# Fitting a minibinder to a LexA DNA-binding domain

How does a small helical protein hold a loop-rich surface where aromatic rings, exposed backbone and positive charges lie side by side? Rings need shelter from water, while polar groups need partners to replace the water they give up. That is the problem posed by this LexA repressor DNA-binding domain-containing protein from a Chloroflexota bacterium.

Target sequence: MPAESKHSDSRQRRYDRLAVLDYIDTYIQTHQYSPSQRIIYRALKMSAPSVAHNALHALERQGLLTIKPMPRGWPTVLEITPLGVERLRQWRAEQEATSDEATQ

Starting binder, 77 residues: SSPSDEELLRRLRRLLEEMGRKNPQQRRFYEAMYEVLRENPELLRRFMAMIEDDDDEDYDELFEDIMELVDEYVRRQ

Predicted structure:
């Protein structure tokens, strides 16, 4: 009989890309400018800068975010697309529903 | 010879105005950055030297210092 594994490899929590988008939107709302990759990586306590880099590019491939390249040294400029705003609204509603239900 | 702080500020102003035209949503950052660097001549000199000398080793550290000061400046407004 195969041994049961108690270990479950879940990437969803570490790489929840909508949580990254949520942080970016909140930062833009409060500062009126977008955060750098380093600000994102530190604020979300990511294990390495490449995690932030990969999350941003995944969001861009999904059409939720635009990454504008900048001259060397300058922070990248991030813009949330209309689709990104819509997806973020849905995600926030789902977080509220899940949080209320999981409160026990 | 090294440029004066007034000359550096004039170059900085032109640079940040161009950046603001290219990136309108970042305009508040560039405007605050100008005022922060104008108030901190040592930081101004470091920033302009970094941009002109193409030294990227300390880019993140310098921008962190600038962003902290910009955040404080914006909060005071």
């Amino acid at each position: 009989m195969p041994a049961e594994s108690k270990h479950s490899d879940s990437r969803q929590r570490r790489y929840d890309r909508l949580a990254v988008l949520d942080y970016i939107d909140t930062y833009i709302q409060t500062h009126q400018y977008s955060p750098s990759q380093r600000i994102i990586y530190r604020a979300l306590k990511m294990s390495a800068p490449s995690v932030a880099h990969n999350a941003l590019h995944a969001l861009e491939r999904q059409g939720l975010l635009t990454i504008k390249p900048m001259p060397r040294g300058w922070p990248t400029v991030l813009e949330i697309t209309p689709l990104g705003v819509e997806r973020l609204r849905q995600w926030r509603a789902e977080q509220e529903a899940t949080s209320d239900e999981a409160t026990q | 010879s090294s440029p004066s702080d007034e000359e550096l500020l004039r170059r900085l102003r032109r640079l940040l105005e161009e950046m603001g035209r290219k990136n309108p949503q970042q305009r508040r950052f560039y405007e605050a950055m100008y005022e922060v660097l104008r108030e901190n001549p040592e930081l101004l000199r470091r920033f302009m030297a970094m941009i002109e000398d193409d030294d990227d080793e300390d880019y993140d550290e310098l921008f962190e210092d600038i962003m902290e000061l910009v955040d404080e400046y914006v909060r005071r407004q």

All structures and binding outcomes here are computed, not measured. At the start, the binder's four helices surround target W74, while helices 2 and 4 also meet target Y33. Each trial mutates the best design so far, called the parent.

## Y59→R

If the Y59→R variant were made, would it lose grip on the target? No, its predicted grip tightens. In binder helix 4, Y59 rests against target R72 and G73. Arginine keeps that packing and hydrogen-bonds to the backbone of target R72, which may outweigh bringing two positive charges together. This variant becomes the parent.

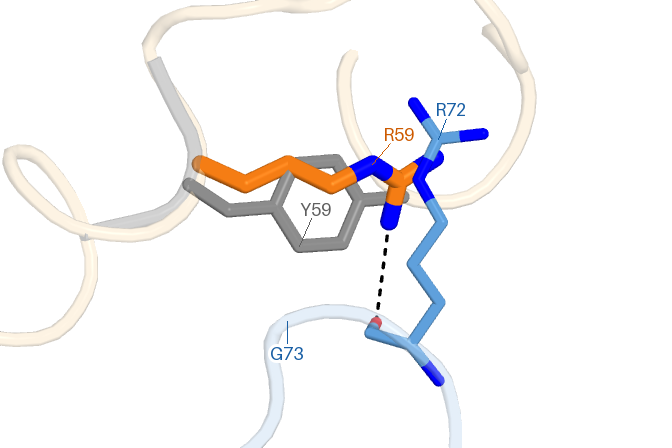
Y59→R beside target R72 and G73, with the old binder laid onto the new pose, the old side chain gray, the new orange and target residues blue. Only one of the repeated predictions is pictured each time, with dashes for its possible hydrogen bonds; the text follows the consensus of the predictions, so the two can differ.

## N23→S and Q25→R

Do N23→S and Q25→R make the binder stick better? No, they make predicted binding worse. Binder N23, in the loop before helix 2, hydrogen-bonds to target K68 and packs against target M70; serine only grazes the lysine. In helix 2, the new arginine gives up Q25's contact with target V77, and binder Q26 loses its bond to the target S34 backbone. Either mutation could be responsible, and neither is kept.

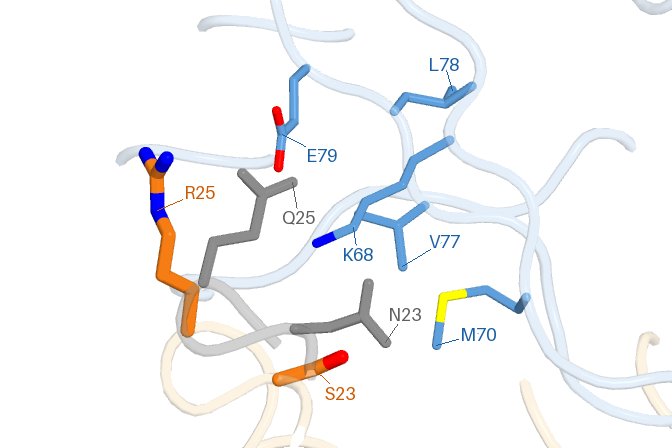
N23→S and Q25→R near target K68, M70, V77, L78 and E79.

## D56→S and R59→F

Does the variant with D56→S and R59→F bind more tightly than the parent? No, it is predicted to bind about as tightly. In binder helix 4, phenylalanine keeps the packing on target R72 and G73 but cannot make R59's hydrogen bond. The backbone of binder S56 now bonds to target R72, perhaps compensating. The parent stays.

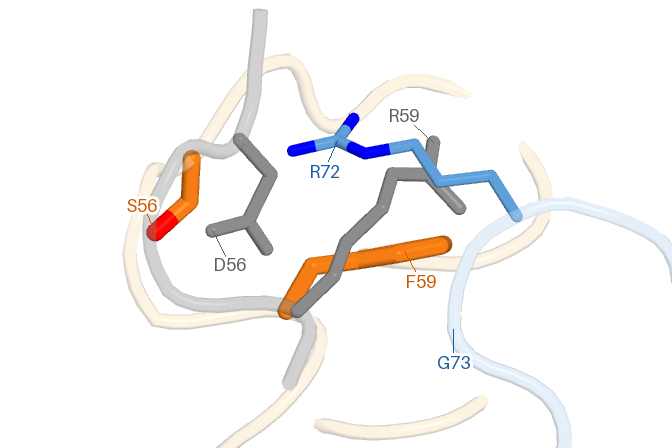
D56→S and R59→F beside target R72 and G73.

## R28→G and D71→L

Which way does predicted affinity move with R28→G and D71→L? Sharply downward. In the parent, helix 2's R28 bonds to the target H31 backbone and leans on target Q32, while helix 4's D71 bonds to target Y27 and H31. Neither new side chain can hydrogen-bond, and glycine may also loosen the helix. The variant has no reliable modelled pose, so these explanations are tentative. It is dropped.

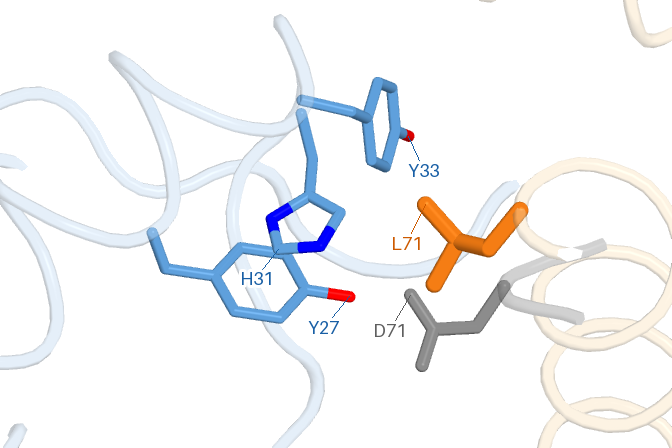
D71→L with target Y27, H31 and Y33.

## D54→N and V70→L

What are D54→N and V70→L likely to do to binding? They are predicted to diminish it greatly. The binder's loop residue D54 only brushes target R72, and asparagine finds no lasting partner. In helix 4, both valine and leucine just graze target Y33. Binder Q26 and R28 lose their bonds to the target backbone, but the slight changes at the mutated sites do not explain why. Neither mutation is kept.

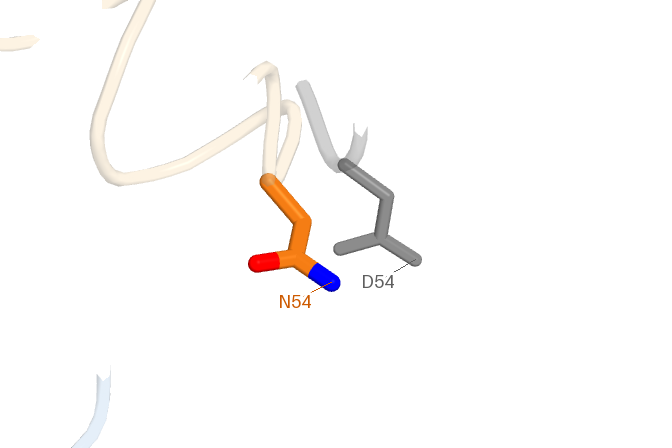
D54→N, with the old binder laid onto the new pose and no target residue close enough to draw.

## R28→E, I51→V and D71→H

Do R28→E, I51→V and D71→H leave binding intact? No, they severely impair predicted binding. Binder E28 still touches target Q32 but lacks arginine's bond to the target H31 backbone. Binder H71 rests on target H31 without aspartate's hydrogen bonds, and the shorter V51, in helix 3, nearly loses target W74. Changing binder positions 28 and 71 together again goes badly, though their shares cannot be separated. The parent stays.

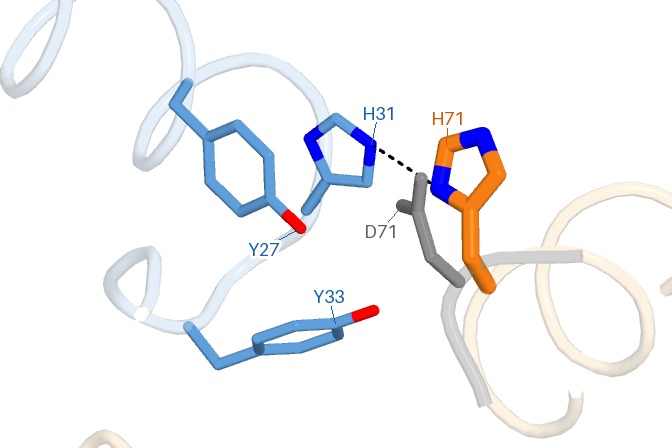
D71→H with target Y27, H31 and Y33.

## D54→G and D60→K

Would a variant with D54→G and D60→K lose grip? No, its modelled grip tightens. Binder G54 has no stable target contact, while in helix 4 lysine packs against target G73, which D60 scarcely reached. The longer side chain may help, or glycine may ease the binder's loop. Evidently the acid at binder position 54 is dispensable here. Both mutations carry forward.

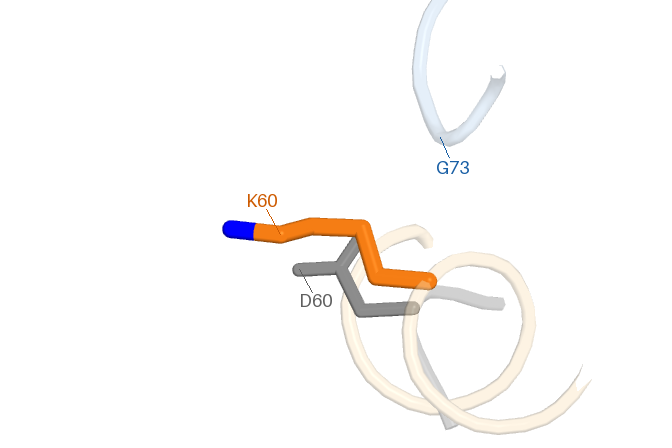
D60→K beside target G73.

## N23→D and Q26→F

Do N23→D and Q26→F improve the hold on the target? No, predicted binding gets much worse. Binder D23 forms a salt bridge with target K68, but leaves target M70 and sits near the like-charged target E79. In helix 2, phenylalanine packs against target Y33, S34 and V77 without Q26's bond to the S34 backbone. A new salt bridge does not rescue this pair, which is dropped.

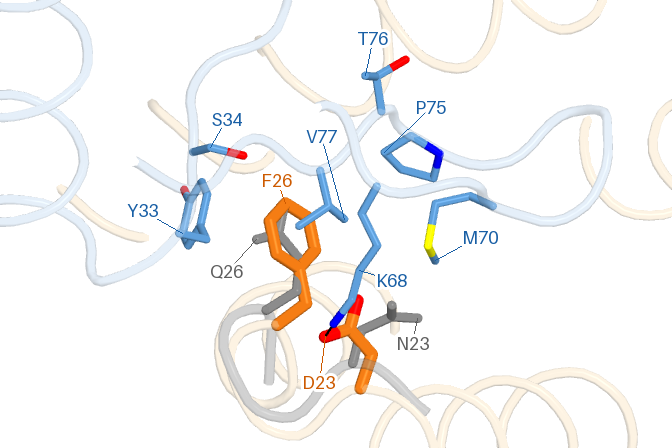
N23→D and Q26→F among target Y33, S34, K68, M70, P75, T76 and V77.

## Q26→Y

Does the Q26→Y variant bind more tightly than the parent? No, it is predicted to bind far less tightly. Tyrosine keeps glutamine's packing and backbone bond, and adds bonds to the target S34 side chain and L78 backbone. Yet binder Q25 leaves target V77, and binder D56 stops packing on target R72. The ring may be too bulky for the binder to seat properly, however good its own contacts look. Q26 stays.

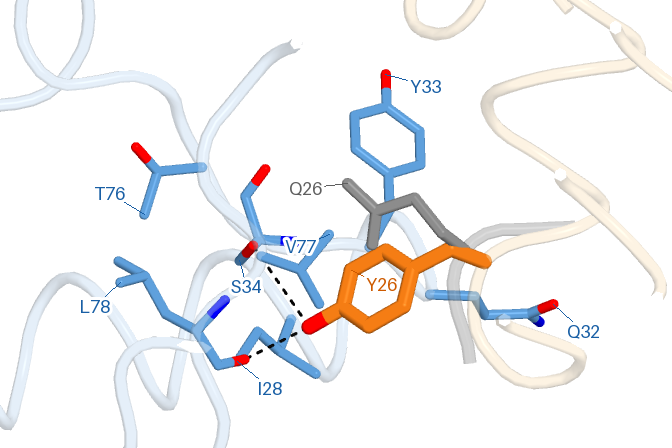
Q26→Y among target I28, Q32, Y33, S34, T76, V77 and L78.

## K22→Y

Where does predicted affinity go with K22→Y? Essentially nowhere. At the end of binder helix 1, K22 bonds to target K68 through its backbone. Tyrosine instead packs against target K68 and M70, apparently an even trade amid small rearrangements around target R72. The parent is unchanged.

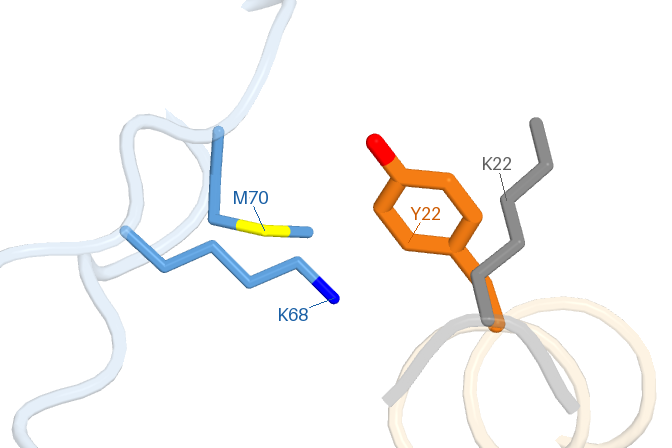
K22→Y beside target K68 and M70.

## L15→P, Q26→F and E64→F

What should we expect from L15→P, Q26→F and E64→F? A large predicted loss of binding. Proline, a poor fit for helices, nearly abandons the contact that helix 1's L15 makes with target W74. Binder F26 again lacks the bond to the target S34 backbone. In helix 4, F64 touches target I39 but forfeits E64's bonds to target S36 and the R38 backbone. The pose shifts, any of the three could contribute, and none is kept.

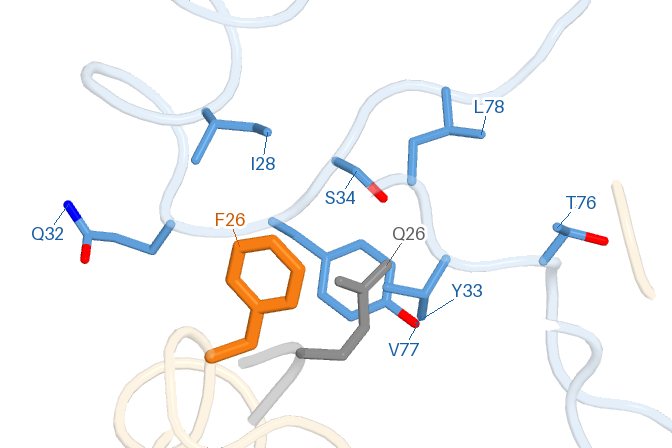
Q26→F among target I28, Q32, Y33, S34, T76, V77 and L78.

## F47→Y, D56→E and F63→L

Does binding survive F47→Y, D56→E and F63→L unharmed? No, it is predicted to suffer. In binder helix 3, tyrosine trades F47's packing on target W74 for a bond to the target G73 backbone. Binder E56 loses aspartate's salt bridge to target R72, while helix 4's L63 still meets target G73, W74 and P75. Poorer cover for the tryptophan is one plausible cause. The parent stays.

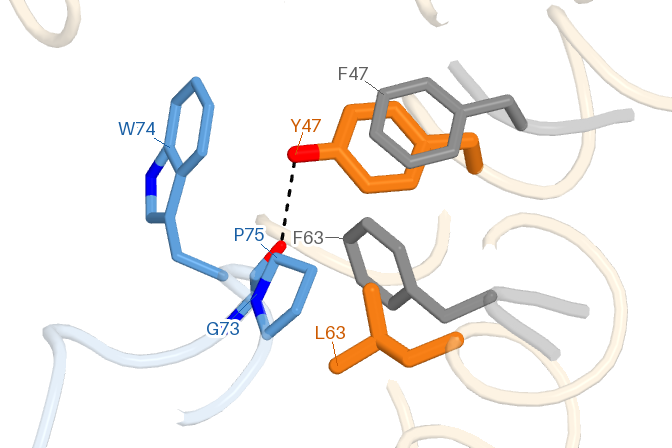
F47→Y and F63→L around target G73, W74 and P75.

## N23→V

Would N23→V loosen the binder's grip? No, the predicted grip stays about the same. Valine cannot make asparagine's hydrogen bond to target K68, but it packs against target K68 and M70 and also reaches target V77. Nonpolar contact seems an adequate substitute in this binder loop. The parent keeps N23.

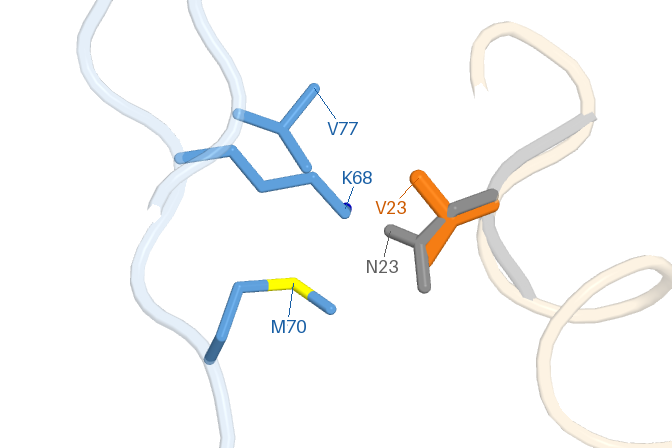
N23→V beside target K68, M70 and V77.

## R28→F, R59→Q and E64→D

Do R28→F, R59→Q and E64→D help the binder stick? No, they weaken predicted binding. Binder F28 packs on target Q32 and Y33 but loses the bond to the target H31 backbone, and binder Q59 hardly reaches the target loop. Binder D64 gains a salt bridge with target R38 while losing glutamate's bonds to target S36 and the R38 backbone. The lost hydrogen bonds may matter more than the gains. All three are dropped.

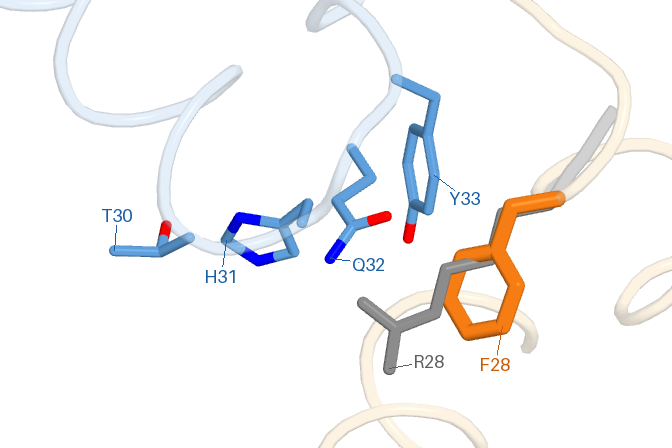
R28→F near target T30, H31, Q32 and Y33.

## L15→M and K22→Y

Is the variant with L15→M and K22→Y a tighter binder than the parent? No, the two are predicted to be about level. Methionine, also nonpolar, takes over binder L15's packing on target W74. Binder Y22 rests on target M70 and gives up the backbone bond to target K68. Since K22→Y alone makes little difference, methionine appears to be tolerated too. Neither is adopted.

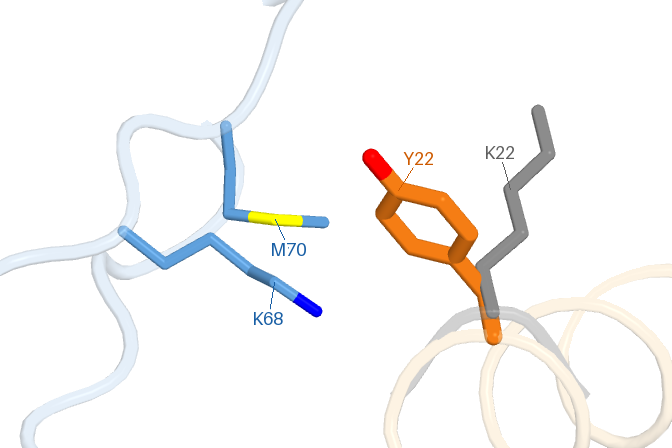
K22→Y beside target K68 and M70.

## Q26→N

Which direction does Q26→N send predicted affinity? It stays roughly put. The shorter amide retains the packing on target Y33 and V77 and the bond to the target S34 backbone. Set beside tyrosine, this suggests that binder position 26 suits a compact polar side chain. The parent is unchanged.

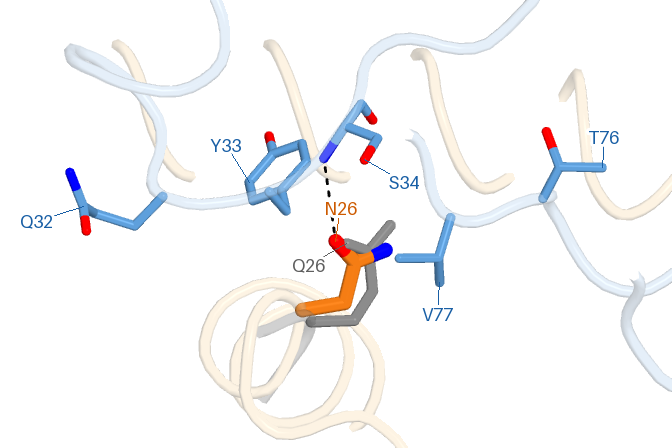
Q26→N among target Q32, Y33, S34, T76 and V77.

## N23→V, Q25→E and F29→G

What are N23→V, Q25→E and F29→G likely to do? They are predicted to enhance binding. Binder V23 packs on target M70 without asparagine's bond to target K68. Binder E25 now forms a salt bridge with that lysine and keeps its hold on target V77, despite the nearby target E79. In helix 2, glycine gives up most of F29's contact with target Y33.

Because N23→V alone is neutral, the salt bridge is an appealing explanation, but removing the ring could also help the binder settle. All three carry forward.

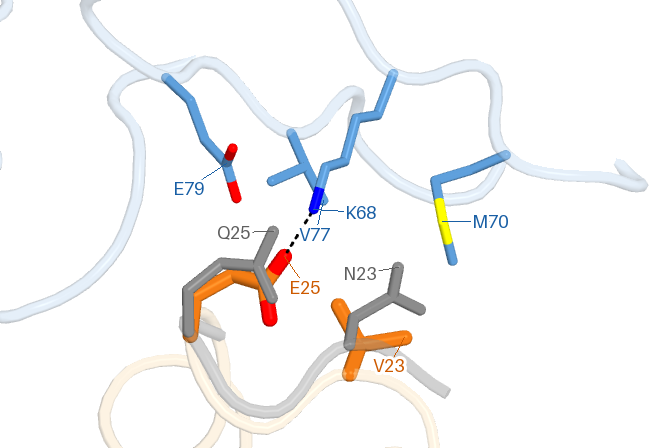
N23→V and Q25→E near target K68, M70, V77 and E79.

## E61→Q and E64→D

Do E61→Q and E64→D leave binding intact? No, they impair it in the prediction. In binder helix 4, neutral Q61 loses glutamate's salt bridge to target R38. Binder D64 makes one instead, but loses E64's bonds to target S36 and the backbone of target Q37 and R38. Both charge and reach may matter here, and the parent stays.

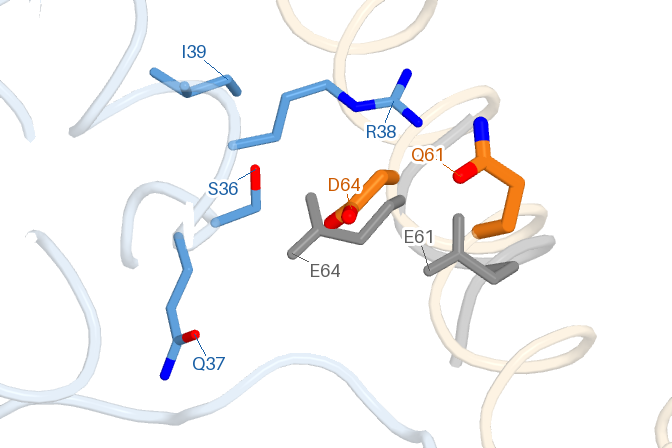
E61→Q and E64→D near target S36, Q37, R38 and I39.

## What the target wants

The best design carries N23→V, Q25→E, F29→G, D54→G, Y59→R and D60→K. It is predicted to bind far better than the starting design, with a confidently modelled interface.

Final binder: SSPSDEELLRRLRRLLEEMGRKVPEQRRGYEAMYEVLRENPELLRRFMAMIEDGDDEDRKELFEDIMELVDEYVRRQ

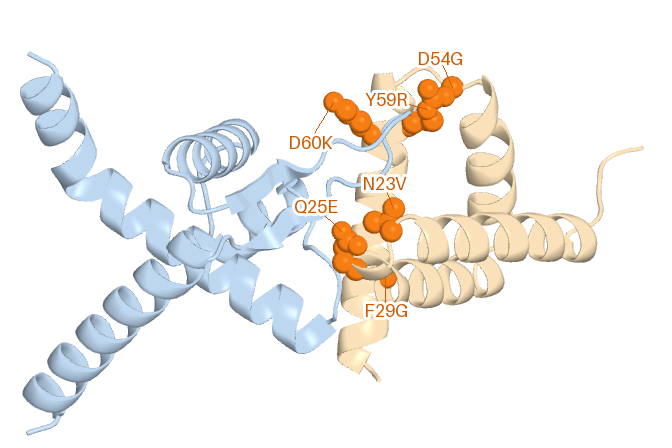
The whole final complex, with the target pale blue, the binder pale orange and side chains that differ from the start as orange spheres.

The predictions favor a largely nonpolar enclosure for target W74, built from binder L15, L16, M19, Y30, F47, I51 and F63. Binder M67, V70 and V74 cover target Y33, while binder R59 and K60 lay long side chains along target R72 and G73.

Around that core, they favor well-placed polar groups. Binder position 26 suits glutamine or asparagine, bonded to the target S34 backbone. Binder E64 reaches target S36 and the adjoining backbone, while binder E61, D65 and E68 pair with target R38 and binder E25 with target K68. Binder R28 and D71 are worth keeping, though each is only tested alongside other mutations. Binder positions 22 and 23 allow more choice.

The clearest thing to avoid is an aromatic ring at binder position 26. Combinations that thin the packing around target W74 or shorten binder E64 also fare poorly in the predictions, and an added hydrogen bond or salt bridge is no guarantee of a better design.